The starting design is a nanobody modelled against an Asp23/Gls24 family envelope stress response protein from Microbacterium sp. Its CDR3 runs alongside a target strand, while CDR1, CDR2 and part of the framework cover the neighboring helix. All structures here are models, and every effect on binding comes from a computed assessment of the interface rather than a measurement.

Target sequence: MSDLEPLARRVDDALRAVDGVVDVYAARPLAARVLRTTLDADAPLSAVTENTDGLTVEVSIGVTDASPSVDTARRAAIAVGEALGGTPASLTVRVSRVVRDAGAVGAGGVA

Starting nanobody: EVQLLESGGGLVQAGDSLRLSCAASGRTLSTYDVGWFRQAPGKEREFVAAIASDDGKTYYADSVKGRFTISRDNAKNTVYLQMNSLKPEDTAIYYCAAMRFTASGGTIKFNIFIYWGQGTQVTVSS

Predicted structure:
């Protein structure tokens, strides 16, 4: 169980480095709340669970509209594949938000 | 389920070329995104190249752009990685990965199954 939490954090970090990904969201909001109250405040946002055939990985991301969302999702899947280190996986990538251009400071000003 | 077998690895000199193959059995690769990844001793597995199933768009790591070319031959159910101008830092075990993307309408949600081959060693001596 503890081995999967570091892996989920690696997945979160990998997603944040993908061109076109602007945010990572809790993949399972209820589960993330439970983890924060029972484990610590920095619980991972992506969900990684182990099955008989490998890993089930669920991620939720916000992406820019500078690229087609499918292209950004592919880059995200590649990044997750790197983070998983060759372990077989079923990956669900949810694009939960599409925002204008990665340069939001210039486009929308400072909030 | 798809089973992948990499081949074409070997020992070569810096500056040489090598062509890796990723052959599939069980299912056709034509509906899968296929990628090459590599892992050097003591390092994490890193992305090399990928080719998309739907439009054939190719993706490359910066470290290999201009030197490596990924291509797909659906008739042979095989994906190739042509590696030119090889450098000692390209030494690694190269793994083929197949990823099936399916998307839901309306809300973009992708379900990806990642299948890995067993790897083929590429060694580039200076």
């Amino acid at each position: 169980m503890s081995d999967l939490e570091p892996l989920a954090r690696r997945v979160d970090d990998a997603l944040r480095a993908v061109d076109g990904v602007v945010d990572v969201y809790a993949a399972r909001p209820l589960a993330a709340r439970v983890l924060r109250t029972t484990l610590d405040a920095d619980a991972p946002l992506s969900a990684v669970t182990e099955n008989t055939d490998g890993l089930t990985v669920e991620v939720s991301i916000g992406v820019t509209d500078a690229s087609p969302s499918v292209d950004t999702a592919r880059r995200a899947a590649i990044a997750v594949g790197e983070a998983l280190g060759g372990t077989p996986a079923s990956l669900t990538v949810r694009v939960s938000r599409v925002v204008r251009d990665a340069g939001a400071v210039g486009a929308g000003g400072v909030a | 389920e798809v089973q992948l077998l990499e081949s074409g690895g070997g020992l070569v000199q810096a500056g040489d070329s090598l062509r890796l193959s990723c052959a599939a059995s069980g299912r056709t690769l034509s509906t899968y995104d296929v990628g090459w990844f590599r892992q050097a001793p003591g390092k994490e597995r890193e992305f090399v190249a990928a080719i998309a199933s739907d439009d054939g768009k190719t993706y490359y790591a910066d470290s290999v752009k201009g030197r490596f070319t990924i291509s797909r031959d659906n008739a042979k159910n095989t994906v190739y990685l042509q590696m030119n101008s090889l450098k000692p830092e390209d030494t690694a075990i190269y793994y083929c990965a197949a990823m099936r993307f399916t998307a839901s309408g309306g809300t973009i949600k992708f379900n990806i199954f990642i299948y890995w081959g067993q790897g083929t060693q590429v060694t580039v001596s200076s």

The binder's I108, F110, I112 and I114 form backbone hydrogen bonds with target V95, V93, L91 and A89, respectively. On the helix, target R74 makes salt bridges with binder D33 and D54 and lies against binder A52, Y59 and F101. In the framework, F37 and F47 meet target E82, R45 and W116 rest on the loop around target G86, and E44 pairs with target R10. This design is the first running best.

Round 1 tests F101P+F113Y, and predicted binding is greatly reduced. In the starting CDR3, F101 lies against target A73, R74 and A77, and F113 against target S90. The variant cannot be placed reliably. Proline removes an aromatic ring and constrains the loop, which may be responsible, but the two changes are not separated.

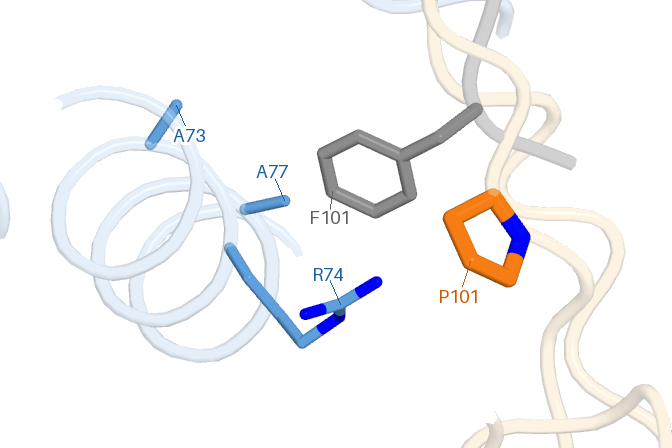
F101P beside target A73, R74 and A77, with the old side chain gray, the new one orange and target residues blue. Only one of the repeated predictions is pictured each time, with dashes for its possible hydrogen bonds; a bond that most other predictions lack is treated as absent in the text.

Round 2, A50D+F113L, ranks far worse than the start and yields no dependable pose. A50 in CDR2 only grazes target I78, so aspartate could put a charge beside a nonpolar surface. Leucine also replaces the ring that covers target S90.

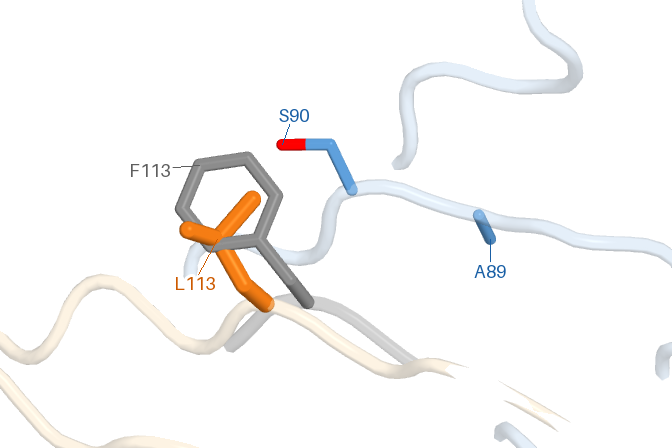
F113L with target A89 and S90.

In round 3, K109Y+F110L+F113L is computed to be strongly unfavorable. These CDR3 changes remove a lysine near the like-charged target R94, the F110 ring that contacts target V70, A73 and V95, and the ring over target S90. Without a trustworthy model of the complex, the loss cannot be assigned to any one of them.

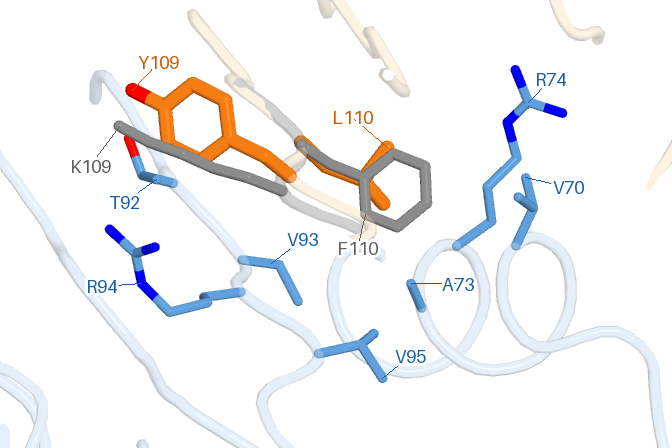
F110L and K109Y among target V70, A73, T92, R94 and V95.

Round 4 makes F110I alone, and the modelled interaction gets much weaker, with no reliable placement. Isoleucine is hydrophobic too, but it is shorter and branches next to the backbone. The site between the target's helix (V70, A73) and strand (V95) therefore seems to call for the reach and flat shape of a ring.

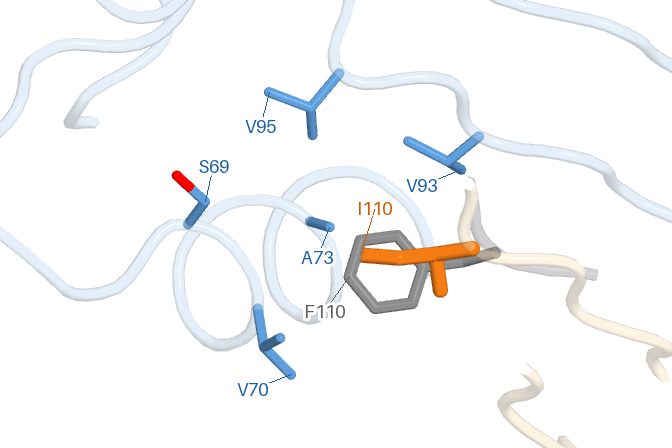
F110I near target S69, V70, A73, V93 and V95.

Round 5 introduces I108T+I114Y, and predicted binding is greatly improved. Both CDR3 positions keep their backbone bonds to the strand. Y114 also lies against target G81, A89 and L91 and hydrogen-bonds to the backbone of target A77 and G81, although binder I112 loses contact with target V93. Glycine's lack of a side chain probably leaves room for tyrosine to bridge strand and helix. The new contacts point to Y114, but this round does not isolate it. Both changes are carried forward.

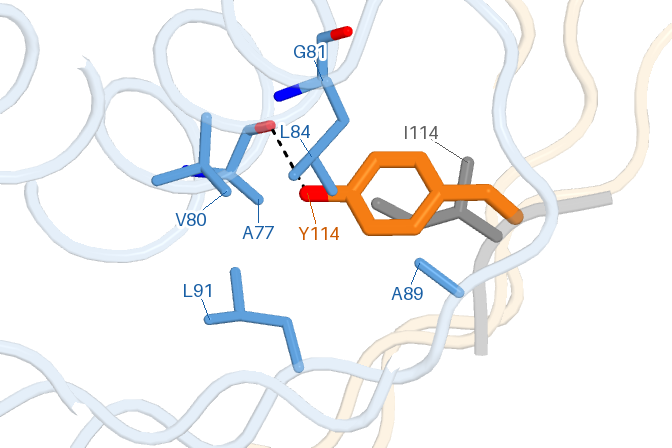
I114Y with target A77, G81, A89 and L91.

In round 6, K109T ranks better and joins the running best. The lysine rests on target T92 but holds its positive charge near target R94, whereas threonine only brushes T92, V93 and R94 on that strand. Relief of repulsion likely outweighs the lost contact, and threonine's preference for extended backbones may help.

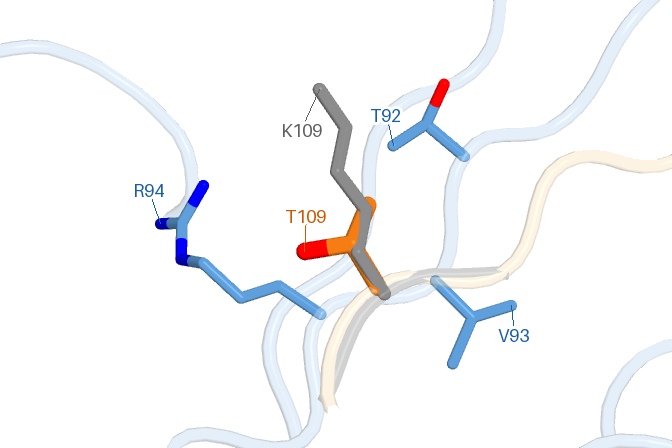
K109T alongside target T92, V93 and R94.

Round 7 combines D33L+F110I+Y114L, which is computed to be unfavorable. In CDR1, L33 touches target R74 and I78 but cannot form the aspartate's salt bridge. I110 and L114 keep their backbone pairing while losing the contacts made by the rings. In CDR2, D55 gains a salt bridge to target R74 and Y59 gains hydrogen bonds to target D71 and R74, which may cushion the loss.

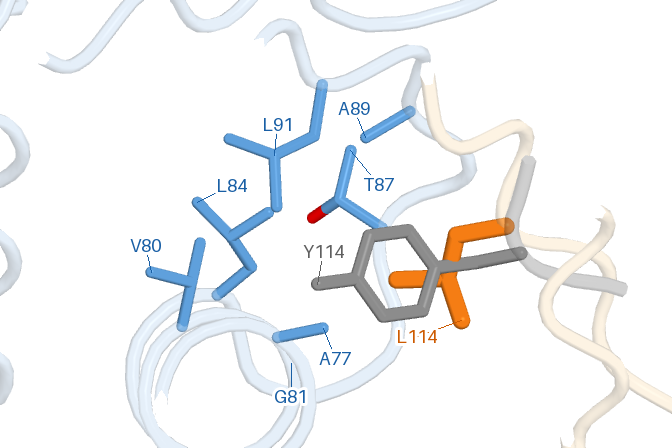
Y114L near target A77, G81, A89 and L91.

With D54H+F101A+F113Y in round 8, predicted binding is sharply reduced and no credible pose emerges. D54H removes one of the acids paired with target R74, and F101A removes the ring against target V70, A73 and R74. Both could loosen the hold on the helix, while the part played by Y113 is unknown.

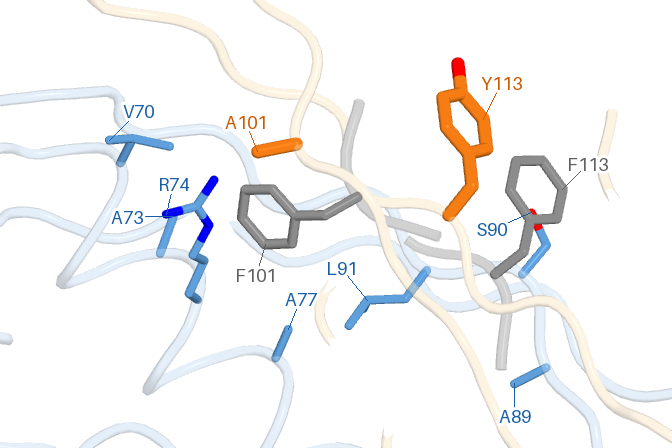
F101A and F113Y with target V70, A73, R74 and S90.

Round 9, T108D+I112T+Y114F, ranks far worse, although all three positions keep their backbone bonds. T112 still meets target L91 but no longer reaches target A77. F114 retains the ring contacts but has no hydroxyl to bond with the backbone of target A77 and G81. Strand pairing alone thus appears insufficient when side-chain links to the helix are lost.

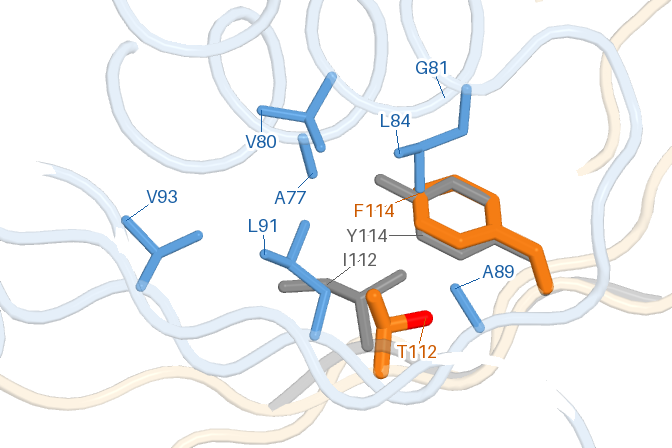
Y114F and I112T among target A77, G81, A89, L91 and V93.

Round 10 tries S53Y+F101D+T108N, and the modelled interaction gets far weaker. In the running best, S53 in CDR2 has no steady contact and T108 engages the target through its backbone. That makes F101D a plausible cause, since it puts a charge where a ring covers target V70 and A73. The variant's pose is too uncertain to confirm this.

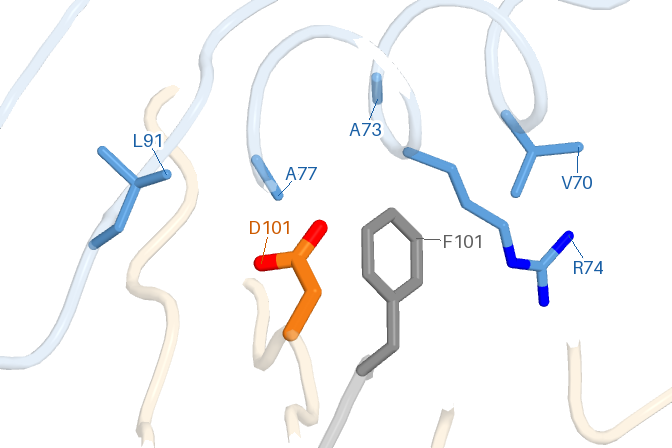
F101D, with the variant laid onto the earlier design's pose, near target V70, A73 and R74.

In round 11, N111T+F113W+Y114M is computed to be highly unfavorable. The binder shifts on the target: T111 loses the asparagine's hydrogen bond to target T92, W113 leaves target S90 to skim target I78 and G81, and M114 makes no lasting contact. Framework F37 and R45 also lose contacts. New ones, including those from CDR2 to target D71, apparently do not compensate for the displaced CDR3.

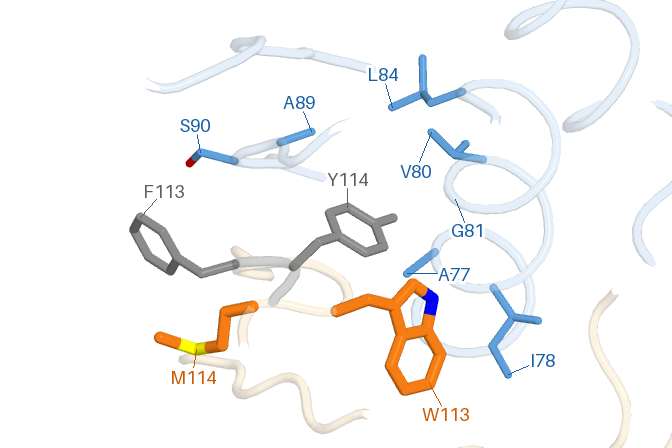
Y114M and F113W with target A77, I78, G81, A89 and S90.

Round 12 pairs F110L+Y114L, and predicted binding is much reduced. Both rings that span the target's strand and helix give way to smaller aliphatic side chains, and the binder cannot be positioned with confidence. Leucine probably underfills the sites around target A73 and G81.

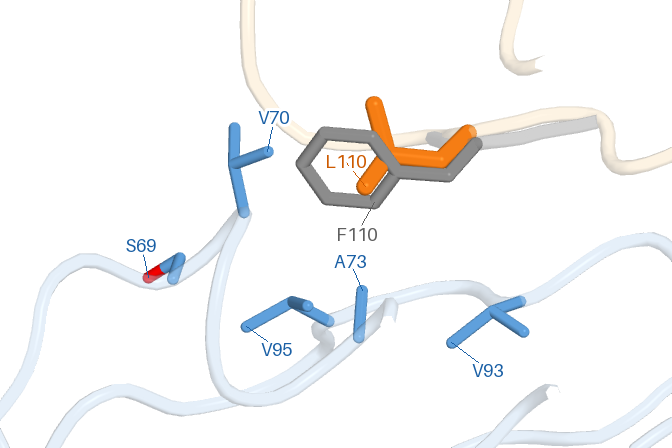
F110L beside target S69, V70, A73, V93 and V95.

Round 13, F101W+T108V+N111S, ranks much worse. Despite its size, W101 only grazes target R74, where phenylalanine also covers target V70 and A73. V108 loses the backbone bond to target V95, S111 loses the hydrogen bond to target T92, and the unchanged Y114 gives up some contacts. The bulkier ring may unseat the loop, though either of the other changes could contribute.

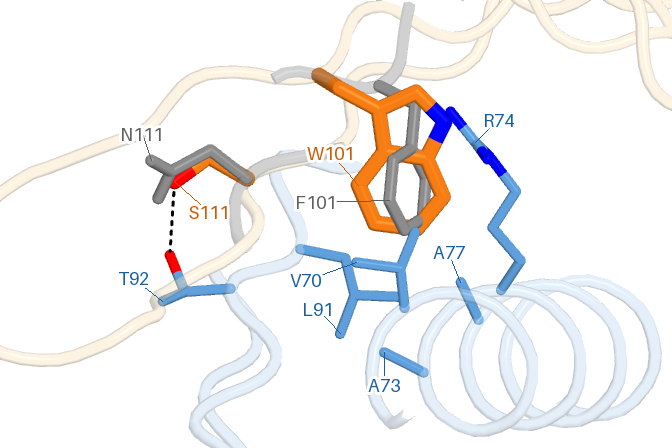
F101W and N111S near target V70, A73, R74, L91 and T92.

For F110R+F113Y in round 14, the modelled interaction gets much weaker. The strand pairing slips by one residue: T107 now bonds to target V95, T109 to target V93, and Y113 takes up contacts resembling those of Y114. R110 is left brushing target L91 and T92. The slip may reflect the cost of burying a charge in the largely nonpolar site that phenylalanine fills.

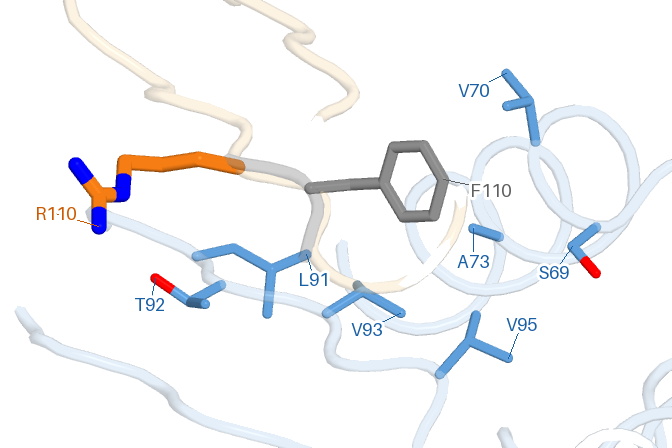
F110R with target V70, A73, L91, T92 and V95.

Round 15 tests F110Y, and predicted binding is essentially unchanged. Tyrosine keeps the backbone bond to target V93 and the contacts with target V70, A73 and V95. It loses contact with target S69 and adds a hydrogen bond to the backbone of target V70. The ring seems to be what matters, with no net gain from the hydroxyl, and the running best keeps F110.

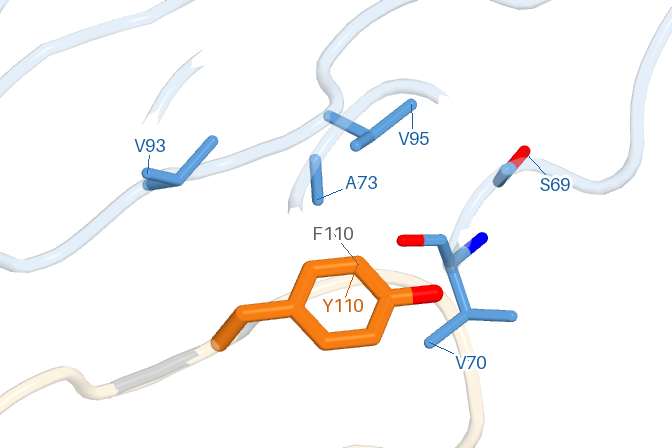
F110Y among target S69, V70, A73, V93 and V95.

In round 16, A50G+Y59V+T108S is computed to be very unfavorable. S108 preserves the backbone bond to target V95, but CDR2 loses much of its contact with the helix. V59 does not reach target R75 and I78 as tyrosine does, G50 loses a light touch on target I78, and A52 comes away from target R74. This thinner coverage is a likely cause, although Y114 also loses its bond to target G81.

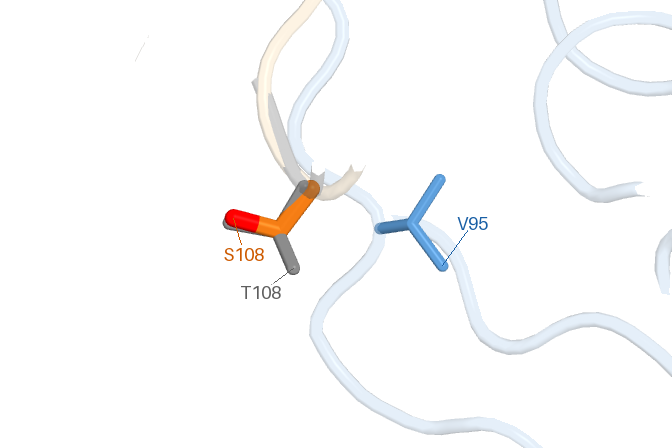
T108S next to target V95.

Round 17 makes Y114I, which ranks far worse. Restoring the starting residue keeps the backbone bond to target A89 but removes the ring's contacts with target G81, A89 and L91, along with the hydrogen bonds to the helix. Binder Y59 also loses contact with target I78. This single change isolates the value of tyrosine and supports it as the main source of the gain in round 5.

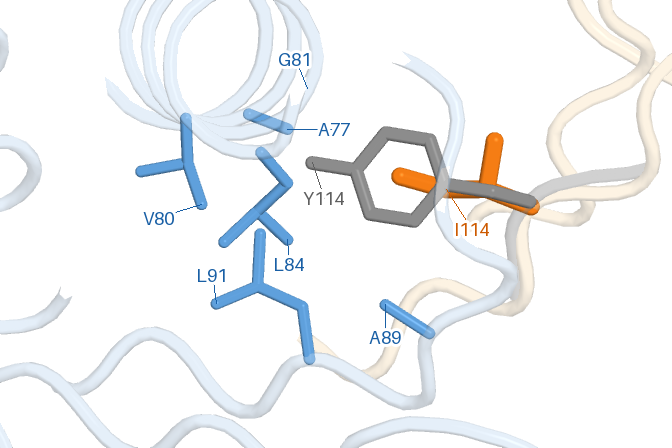
Y114I beside target A77, G81, A89 and L91.

Round 18 brings D55N+G106D+N111Y, and predicted binding is improved. Position 55 in CDR2 and position 106 in CDR3 have no persistent target contact before or after. At 111, a hydrogen bond to target T92 gives way to a ring lying against that residue. Broader coverage of the strand may help, but indirect effects of the relocated negative charge or a stiffer loop cannot be excluded. All three changes enter the running best.

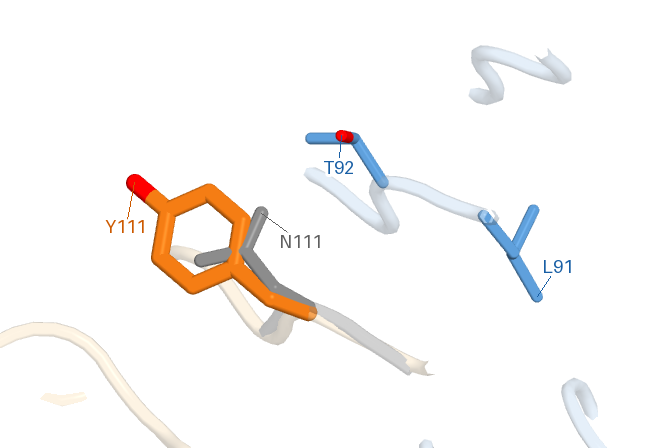
N111Y with target L91 and T92.

In round 19, T109S+F110L+Y114F makes the modelled interaction far weaker. S109, like threonine, only skims the strand. L110 keeps its backbone bond and touches target A73 but misses target S69, V70 and V95. F114 loses the hydrogen bonds to the helix and the side-chain contact with target A89. Weakening both aromatic sites probably outweighs a new hydrogen bond from binder Y59 to target D71.

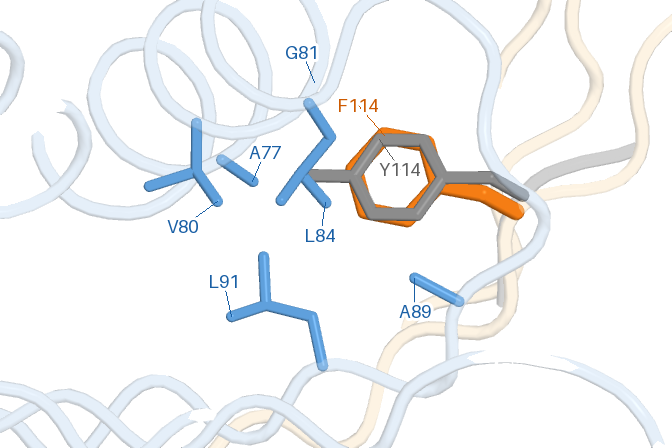
Y114F near target A77, G81, A89 and L91.

The best design overall is that of round 18, which carries D55N+G106D+I108T+K109T+N111Y+I114Y. It ranks far better than the start, and its interface is predicted with confidence.

Final nanobody: EVQLLESGGGLVQAGDSLRLSCAASGRTLSTYDVGWFRQAPGKEREFVAAIASDNGKTYYADSVKGRFTISRDNAKNTVYLQMNSLKPEDTAIYYCAAMRFTASGDTTTFYIFYYWGQGTQVTVSS

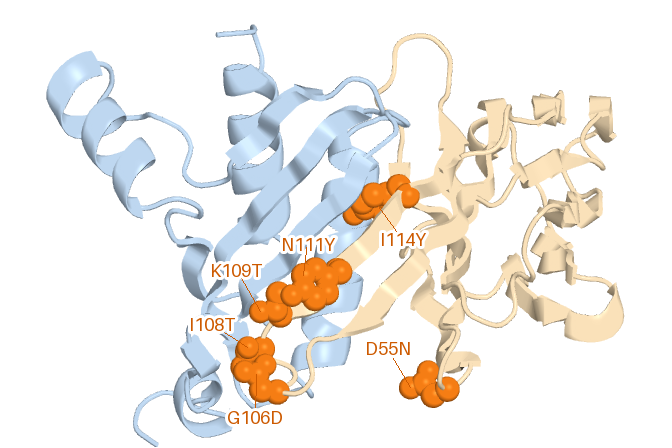
The whole final complex, with the target pale blue, the binder pale orange and the side chains that differ from the start as orange spheres.

The predictions favor a binder whose CDR3 pairs with the target strand from A89 to V95, through the backbone at positions 108, 110, 112 and 114, while side chains reach across to the helix. Position 114 does best with tyrosine, whose ring lies over target G81 and L91 and whose hydroxyl bonds to the helix backbone. Position 110 calls for phenylalanine or tyrosine against target V70, A73 and V95. At 109, near target R94, neutral threonine is preferred to lysine. Single changes support each of these three preferences.

The remaining preferences rest on combined changes and are less certain. The best model keeps F101 and Y59 against the helix, the acids D33 and D54 around target R74, hydrophobic I112 against target A77 and L91, and the rings of Y111 and F113 over target T92 and S90. The predictions argue against aliphatic or charged side chains at 110, replacing the tyrosine at 114, a positive charge beside target R94, and trimming the side chains that cover the helix, even when the backbone pairing survives.